# Nanobody substitutions against a ketosteroid isomerase

The target was a ketosteroid isomerase from Bacteroidota.

Target sequence: MRDQSTIIERLIQAAYSGFNTRNINSVLSLVHPDIHWPKAFEGGYVNGRKEVETYWTRQWSEINPIVKTLAIKELEDGRVEVLVYQLVKDLEGNVIFDDNVKHIYEIRDELLFKMVIED

Starting nanobody, numbered sequentially along the chain: QVQLQESGGGLVQPGGSLRLSCAASGSIENILFMGWYRQAPGKQREPVAISSKGGRTGYAEPVKGRFTISRDNAQNKVYLQMNSLKPEDTAVYYCWLLTRDPGSKSWGQGTQVTVSS

The two are predicted to dock like this:
Amino acid sequence: MRDQSTIIERLIQAAYSGFNTRNINSVLSLVHPDIHWPKAFEGGYVNGRKEVETYWTRQWSEINPIVKTLAIKELEDGRVEVLVYQLVKDLEGNVIFDDNVKHIYEIRDELLFKMVIED
Amino acid sequence: QVQLQESGGGLVQPGGSLRLSCAASGSIENILFMGWYRQAPGKQREPVAISSKGGRTGYAEPVKGRFTISRDNAQNKVYLQMNSLKPEDTAVYYCWLLTRDPGSKSWGQGTQVTVSS
């Protein structure tokens, strides 16, 4: 039996790996059916796996984002804070965004349920 | 077709300030990013500051805390407030944008910033 913190770490790393490799089916299997996900650079949110799939697929056709986990910690209220190095390039390789950001997750049923971006 | 016009460059002493402006015109719907790059003599063009449609901003490490990007969505303008300028900030500063659906990039002609005693 794995403990809860190991399960959470593996979930986040697997999700980012799927995102970074554009493996849409892999990353969609790691989000809750009722996922609430921010549109990082557009404003607003998408809800549910279908909207997230459409959003990520479109995003990958316009920019090349990569996310790397630097640290993971559980907050006092049970949410999970991930310190993320985010590198975003255009499709020709020019750097657009190259900075650390925070991803704050709610996890439900061992799936990503909600995310909020803090700069 | 999008056109970008920069202004506000010039010569300033170390420790001084400048405010760059960039106005976008033409087919300006769906702008995802607006921002600033710079190119010093003999160096590669590098990012300085970026503002996304959703309000996120990013800064290159050498300018954090000294430069502030802001965006006027109603007038399709972006600004770069540059404070505590150093000789290392001397470069041509280019306004830049990226659209969505489809992704299309546009660059301004550049405005010279020179920081010198």

Every structure and binding effect described here was predicted by computation rather than measured.

## CDR2 and the neighbouring loops

The first candidate changed the binder's Ser52 to Ala and Ser104 to Asp. Ser52, in CDR2, had rested against target Phe41 and hydrogen-bonded to its backbone, while Ser104, in CDR3, had no lasting contact. The pair ranked better and became the incumbent. Ala52 still touched Phe41 without the hydrogen bond, Asp104 found no steady partner, and binder Lys105 gained packing against target Glu92. The serine hydroxyl appeared dispensable, though neither substitution could be credited alone.

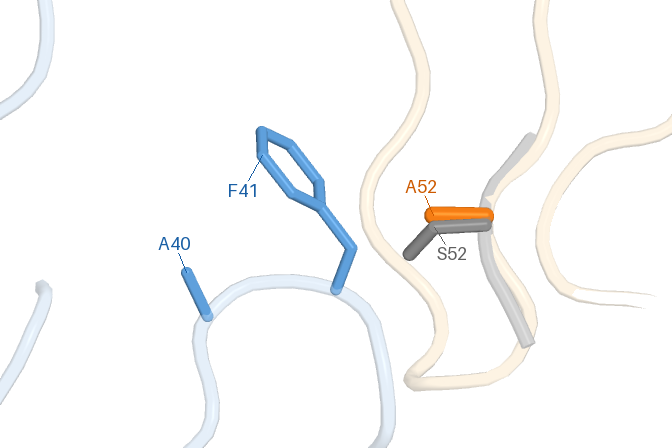
Ser52 to Ala beside target Ala40 and Phe41, with the old side chain gray, the new one orange and target residues blue. The close-ups each come from a single predicted structure, whose polar contacts are dashed; the text follows the consensus of the predictions, so the two can differ.

Next came Arg56 to Leu in CDR2 with Leu98 to Val in CDR3. Arg56 had lain against target Phe41 and Phe97 and hydrogen-bonded to Gln86; Leu98 had only grazed target Glu62, Ile63 and Ile96. This candidate ranked far worse, and no reliable bound arrangement emerged. Leucine lacks arginine's reach and polar tip, a plausible cause that could not be separated from the effect of Val98.

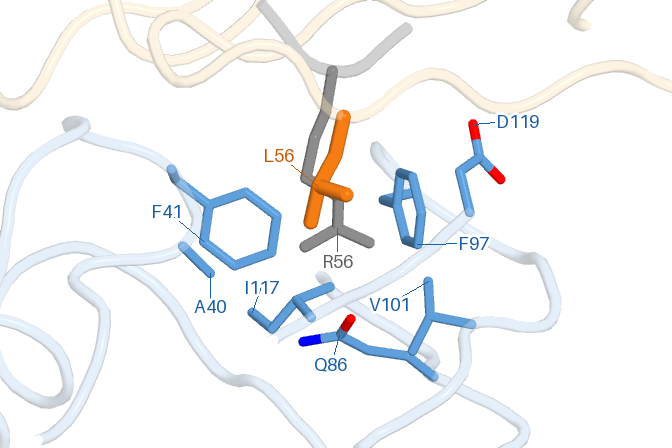
Arg56 to Leu, with target residues including Phe41, Gln86 and Phe97.

Phe33 to Tyr added a hydroxyl to a CDR1 ring that sat among target Phe41, Ile63 and Ile96. The modelled interface deteriorated sharply, and the binder could no longer be placed with confidence. A polar group was probably hard to accommodate in such hydrophobic surroundings.

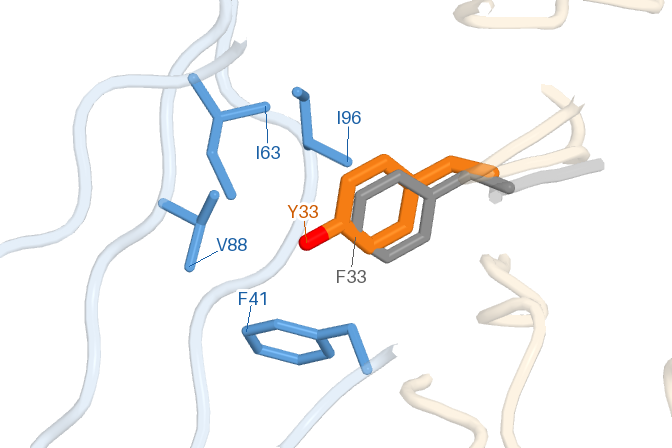
Phe33 to Tyr among target Phe41, Ile63, Val88 and Ile96.

Phe33 to Leu, at the same hydrophobic patch, was then paired with Asp101 to Asn in CDR3. Asp101 had touched target Arg58 and formed a salt bridge with it, while its backbone hydrogen-bonded to the like-charged target Glu62. The result ranked far worse, with a placement too uncertain for contacts to be read. Losing the ring, the charge or both could have been responsible.

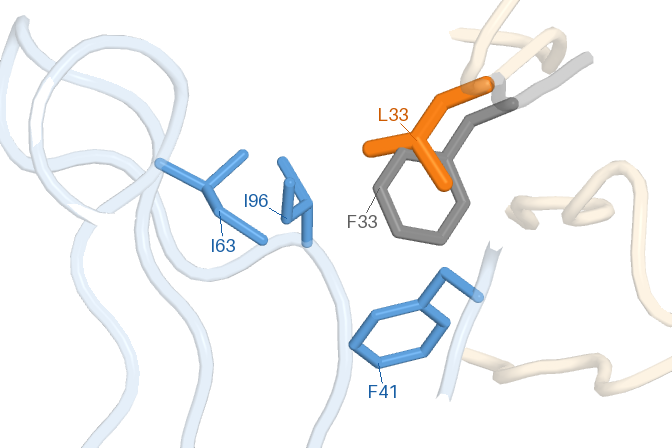
Phe33 to Leu with target Phe41, Ile63 and Ile96.

## The CDR3 and CDR1 contacts

Leu98 to Met and Lys105 to Tyr were tried together. Leu98 had brushed the target lightly, whereas Lys105 had lain against target Asp90 and Glu92, forming salt bridges with both. The modelled interaction got much weaker. Met98 reached target Ile96, and Tyr105 touched and hydrogen-bonded to Asp90, but the lysine's salt bridges were gone. Binder Asp101 also lost its bridge to target Arg58 and its bond to Glu62. Removing a positive charge beside acidic residues was a likely cost, although methionine may have contributed.

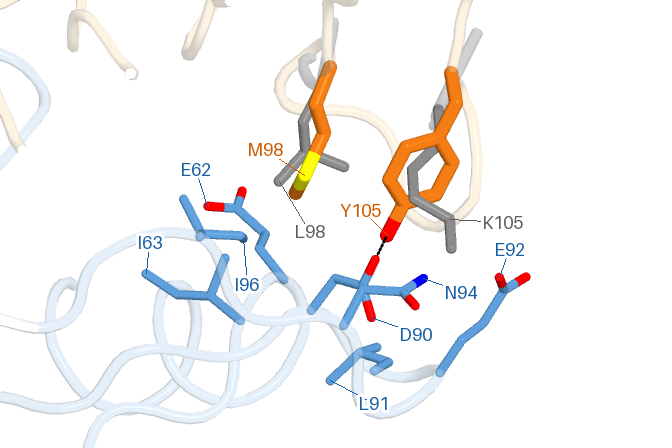
Lys105 to Tyr and Leu98 to Met, with target residues including Asp90, Glu92 and Ile96.

In CDR1, Leu32 to Tyr replaced a side chain touching target Phe41 and Glu42. The ranking was essentially unchanged, so the incumbent stayed. Tyr32 kept Phe41 and exchanged Glu42 for target Ile63, while binder Arg100 lost its packing against target Arg58. The site seemed to accept a larger residue through a roughly even trade of contacts.

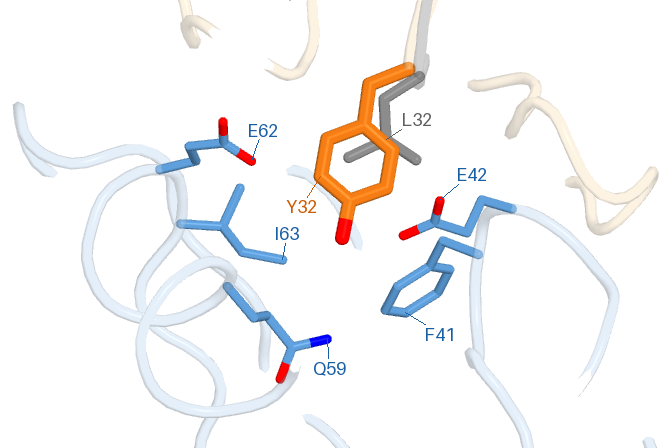
Leu32 to Tyr, with target residues including Phe41, Glu42 and Ile63.

Phe33 to Leu returned on its own, removing the ring that met target Phe41, Ile63 and Ile96. It ranked worse than the incumbent. Leu33 held Phe41 and Ile96 but missed Ile63; binder Arg56 lost target Phe97, and CDR3 loosened its hold on target Arg58. Leucine probably filled the patch less completely. The steeper fall of the earlier pair suggested that Asp101 to Asn had added harm in that setting.

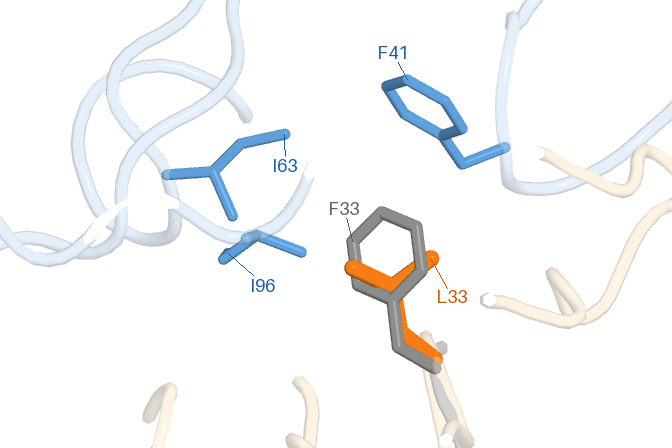
Phe33 to Leu beside target Phe41, Ile63 and Ile96.

Leu98 to Gln put an amide where the binder's leucine had skirted target Glu62, Ile63 and Ile96. A large deterioration of the modelled interface followed. Gln98 hydrogen-bonded to the Glu62 backbone, and binder Pro102 met target Glu62 and Leu91, but binder Asp101 lost its salt bridge and backbone hydrogen bond. Despite its faint contacts, leucine may have supported the shape of CDR3 in a way that glutamine could not.

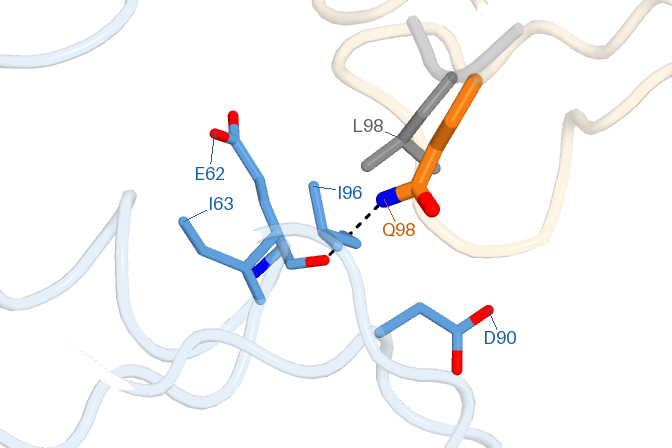
Leu98 to Gln near target Glu62, Ile63, Asp90 and Ile96.

Asp101 to Tyr exchanged the binder's partner for target Arg58 and Glu62 for a neutral aromatic residue. The modelled interaction got weaker. Tyr101 made no persistent contact, and binder Leu32 and Arg100 both lost packing against target Glu42. The small acidic residue had probably helped to position the loop against the target's helix.

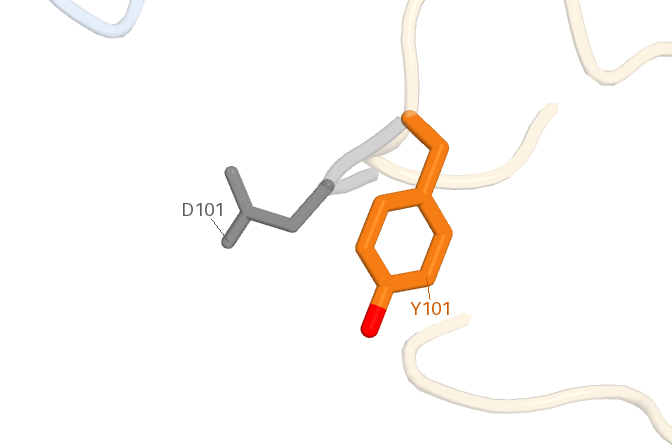
Asp101 to Tyr, with the old binder laid onto the new pose and no target residue close enough to draw.

## The loops around target Phe41, Glu42 and Glu62

Lys53 to Glu reversed a charge in CDR2, where the lysine had shared a backbone-to-backbone hydrogen bond with target Phe41. The modelled interface improved, making this candidate the incumbent. Glu53 kept that bond and touched target Glu42, while binder Arg56 gained a hydrogen bond to the backbone of target Ala40. Some packing by binder Arg100 and Lys105 was lost. Since neighbouring glutamates should repel, local charge pairing did not explain the gain; a better seating of CDR2 was one possibility.

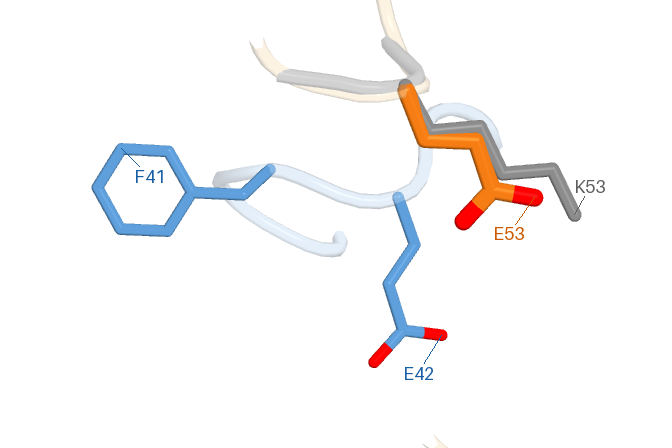
Lys53 to Glu beside target Phe41 and Glu42.

The next candidate combined Glu53 to Ala with Asp101 to Gly. Glu53 had contacted target Phe41 and Glu42, and Asp101 target Arg58 and Glu62. The combination ranked worse. Both positions kept their backbone hydrogen bonds but lost the contacts with Glu42 and Arg58, and binder Gly103 lost a backbone bond to Glu62. At least one of the removed side chains therefore seemed useful, though glycine's flexibility could also have mattered.

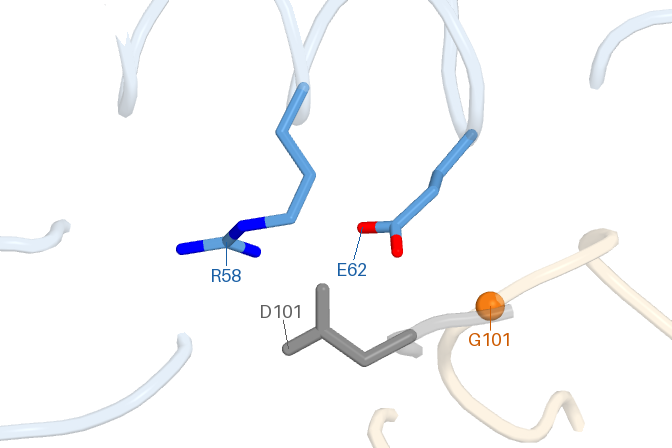
Asp101 to Gly with target Arg58 and Glu62.

Ala52 to Leu and Glu53 to Gln altered adjacent binder residues, both of which contacted target Phe41, with Glu53 also touching Glu42. The modelled interaction became far weaker. Gln53 preserved the glutamate's contacts, and Leu52 additionally reached target Phe97. However, binder Pro47, Ile50 and Arg56 lost their packing against target Val95, Ile96 and Phe41, respectively. The bulkier leucine may have wedged the surfaces apart, but it was not tested alone.

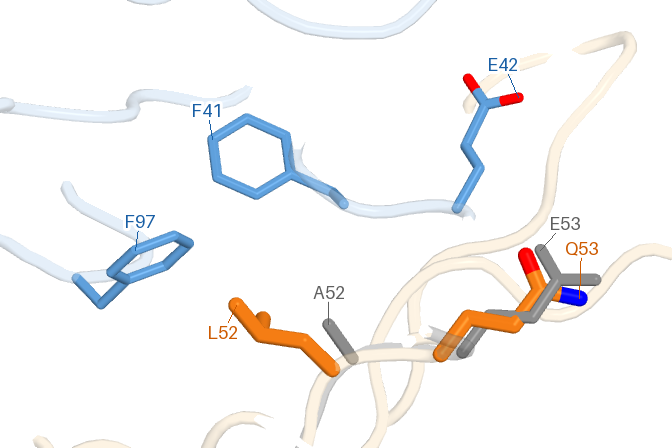
Glu53 to Gln and Ala52 to Leu near target Phe41, Glu42 and Phe97.

Leu32 to Pro replaced the CDR1 side chain lying against target Phe41 and Glu42. It ranked far worse. Pro32 scarcely reached Phe41, and the losses spread to binder Pro47's contact with target Val95 and binder Asp101's salt bridge. Proline's short reach and constrained backbone probably disturbed a site that had tolerated tyrosine.

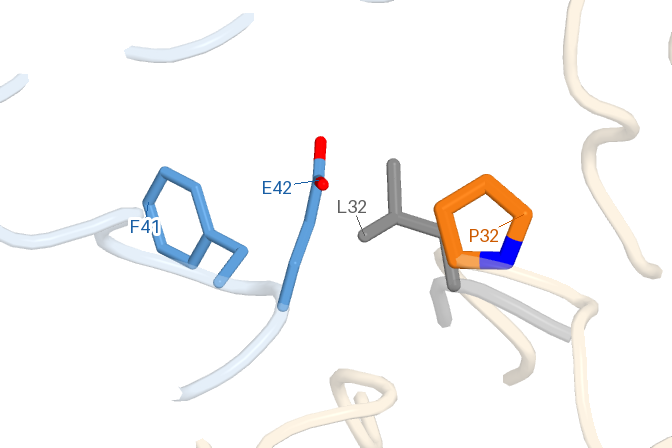
Leu32 to Pro beside target Phe41 and Glu42.

Leu98 to Phe was coupled with Asp101 to Gly in CDR3. The leucine had made glancing contact with target Glu62, Ile63 and Ile96, and the aspartate had engaged target Arg58 and Glu62. The modelled interface deteriorated. Phe98 settled against Ile63 as binder Phe33 lost it, while Gly101 kept the bond to Glu62 but gave up Arg58. Competition between the rings or the missing salt bridge could each have accounted for the decline.

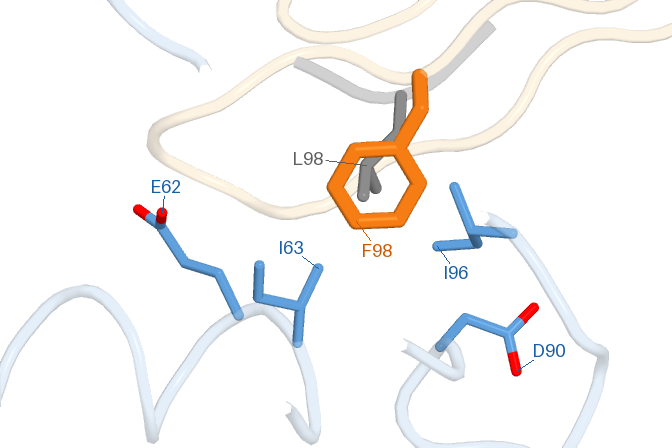
Leu98 to Phe among target Glu62, Ile63, Asp90 and Ile96.

## CDR2 along the target's strand and loop

Gly58 to Tyr added a side chain at a CDR2 position that had only just reached target Phe97. The modelled interaction got stronger, and the candidate took over as incumbent. Tyr58 lay along target Ile96, Phe97, Asp98 and Asp99. Binder Phe33 also gained contact with Phe97, and binder Lys105 regained packing against target Glu92. Covering the hydrophobic surface around Phe97, which glycine could not do, was the likely benefit.

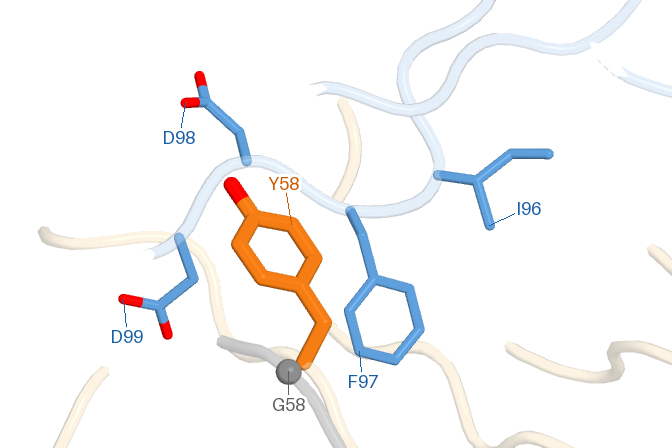
Gly58 to Tyr alongside target Ile96, Phe97, Asp98 and Asp99.

Tyr58 to Ile placed a branched aliphatic residue where the binder's ring had spanned target Ile96 to Asp99. The candidate ranked about level with the incumbent, which was retained. Ile58 touched only target Phe97, binder Phe33 lost target Ile63 and Phe97, and binder Arg56 lost its bond to target Gln86. The contacts did not explain why these losses cost so little, though hydrophobic cover of Phe97 may have been enough.

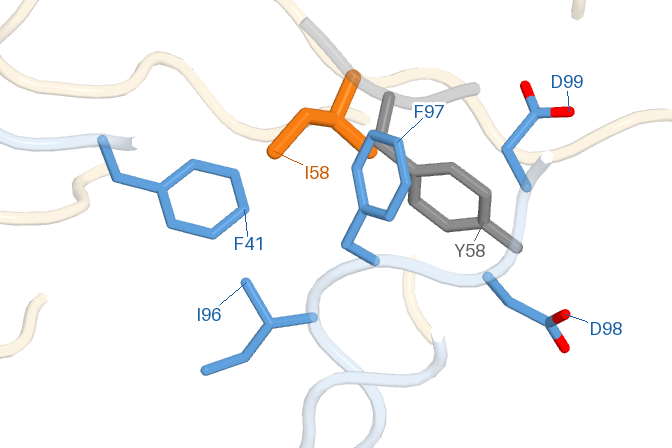
Tyr58 to Ile with target Phe41 and Ile96 through Asp99.

Tyr58 to Phe removed just the hydroxyl from the binder's ring on that same strand. The modelled interaction held about steady, and tyrosine was kept. Phe58 touched target Ile96, Phe97 and Asp98 but not Asp99, suggesting that the hydroxyl and the Asp99 contact contributed little.

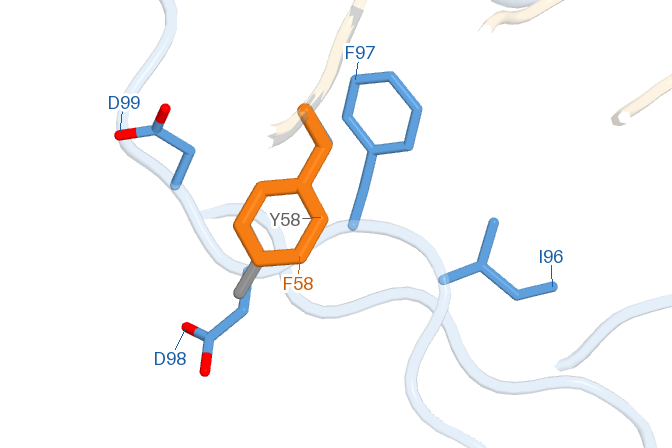
Tyr58 to Phe alongside target Ile96, Phe97, Asp98 and Asp99.

Gly54 to Tyr enlarged a CDR2 residue whose backbone hydrogen-bonded to that of target Phe41. There was no appreciable change in ranking, and the incumbent remained. Tyr54 kept the bond and touched target Glu42 and Gly43, while binder Arg56 gained target Val101 but lost its bond to Ala40. The gains and the loss may have cancelled out.

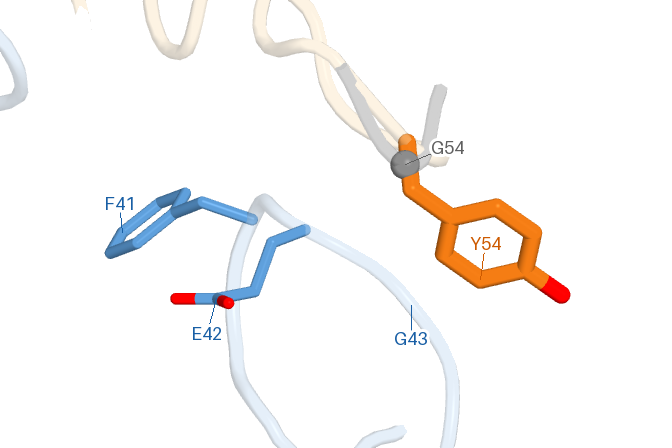
Gly54 to Tyr beside target Phe41, Glu42 and Gly43.

## The whole interface

The best design carried Ser52 to Ala, Lys53 to Glu, Gly58 to Tyr and Ser104 to Asp. It ranked far better than the start, and its interface was predicted with confidence.

Final sequence: QVQLQESGGGLVQPGGSLRLSCAASGSIENILFMGWYRQAPGKQREPVAISAEGGRTYYAEPVKGRFTISRDNAQNKVYLQMNSLKPEDTAVYYCWLLTRDPGDKSWGQGTQVTVSS

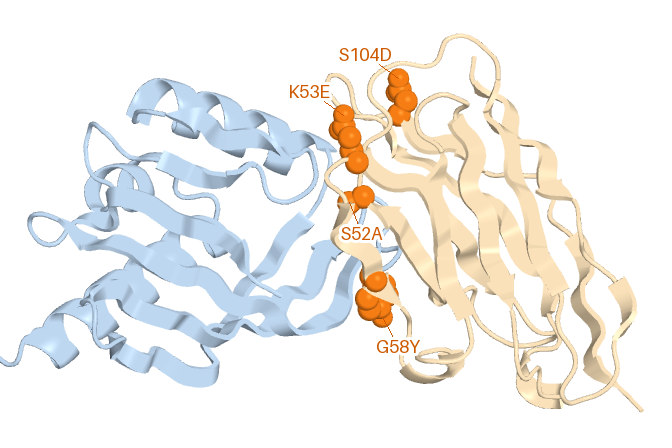
The final complex, with the target pale blue, the binder pale orange and side chains that differ from the start as orange spheres.

The predictions favored a binder that closely covered target Phe41, Ile63, Ile96 and Phe97. That meant Phe at binder position 33, Leu or Tyr at 32, and a sizeable hydrophobic side chain at 58, where Tyr, Phe and Ile fared alike. In CDR2, the backbones of residues 53 and 54 held target Phe41, with Glu preferred to Lys at 53 and either Gly or Tyr accepted at 54. A small residue at 52 and Arg at 56 were supported only by paired substitutions.

Around this core, the predictions favored Leu98 in CDR3 and complementary charges: binder Asp101 near target Arg58 and, on paired evidence, binder Lys105 beside target Asp90 and Glu92. The binder's Tyr37, Pro47, Ile50, Lys64, Trp96, Arg100, Gly103 and Trp107 also made contacts but were never varied.

The changes to avoid, by these predictions, were Tyr or Leu at binder position 33, Pro at 32, Gln at 98 and Tyr at 101. Added bulk at 52 and loss of the charge at 56 or 105 were also suspect. New contacts alone were a poor guide, since several candidates gained them while disturbing existing ones and ranked worse.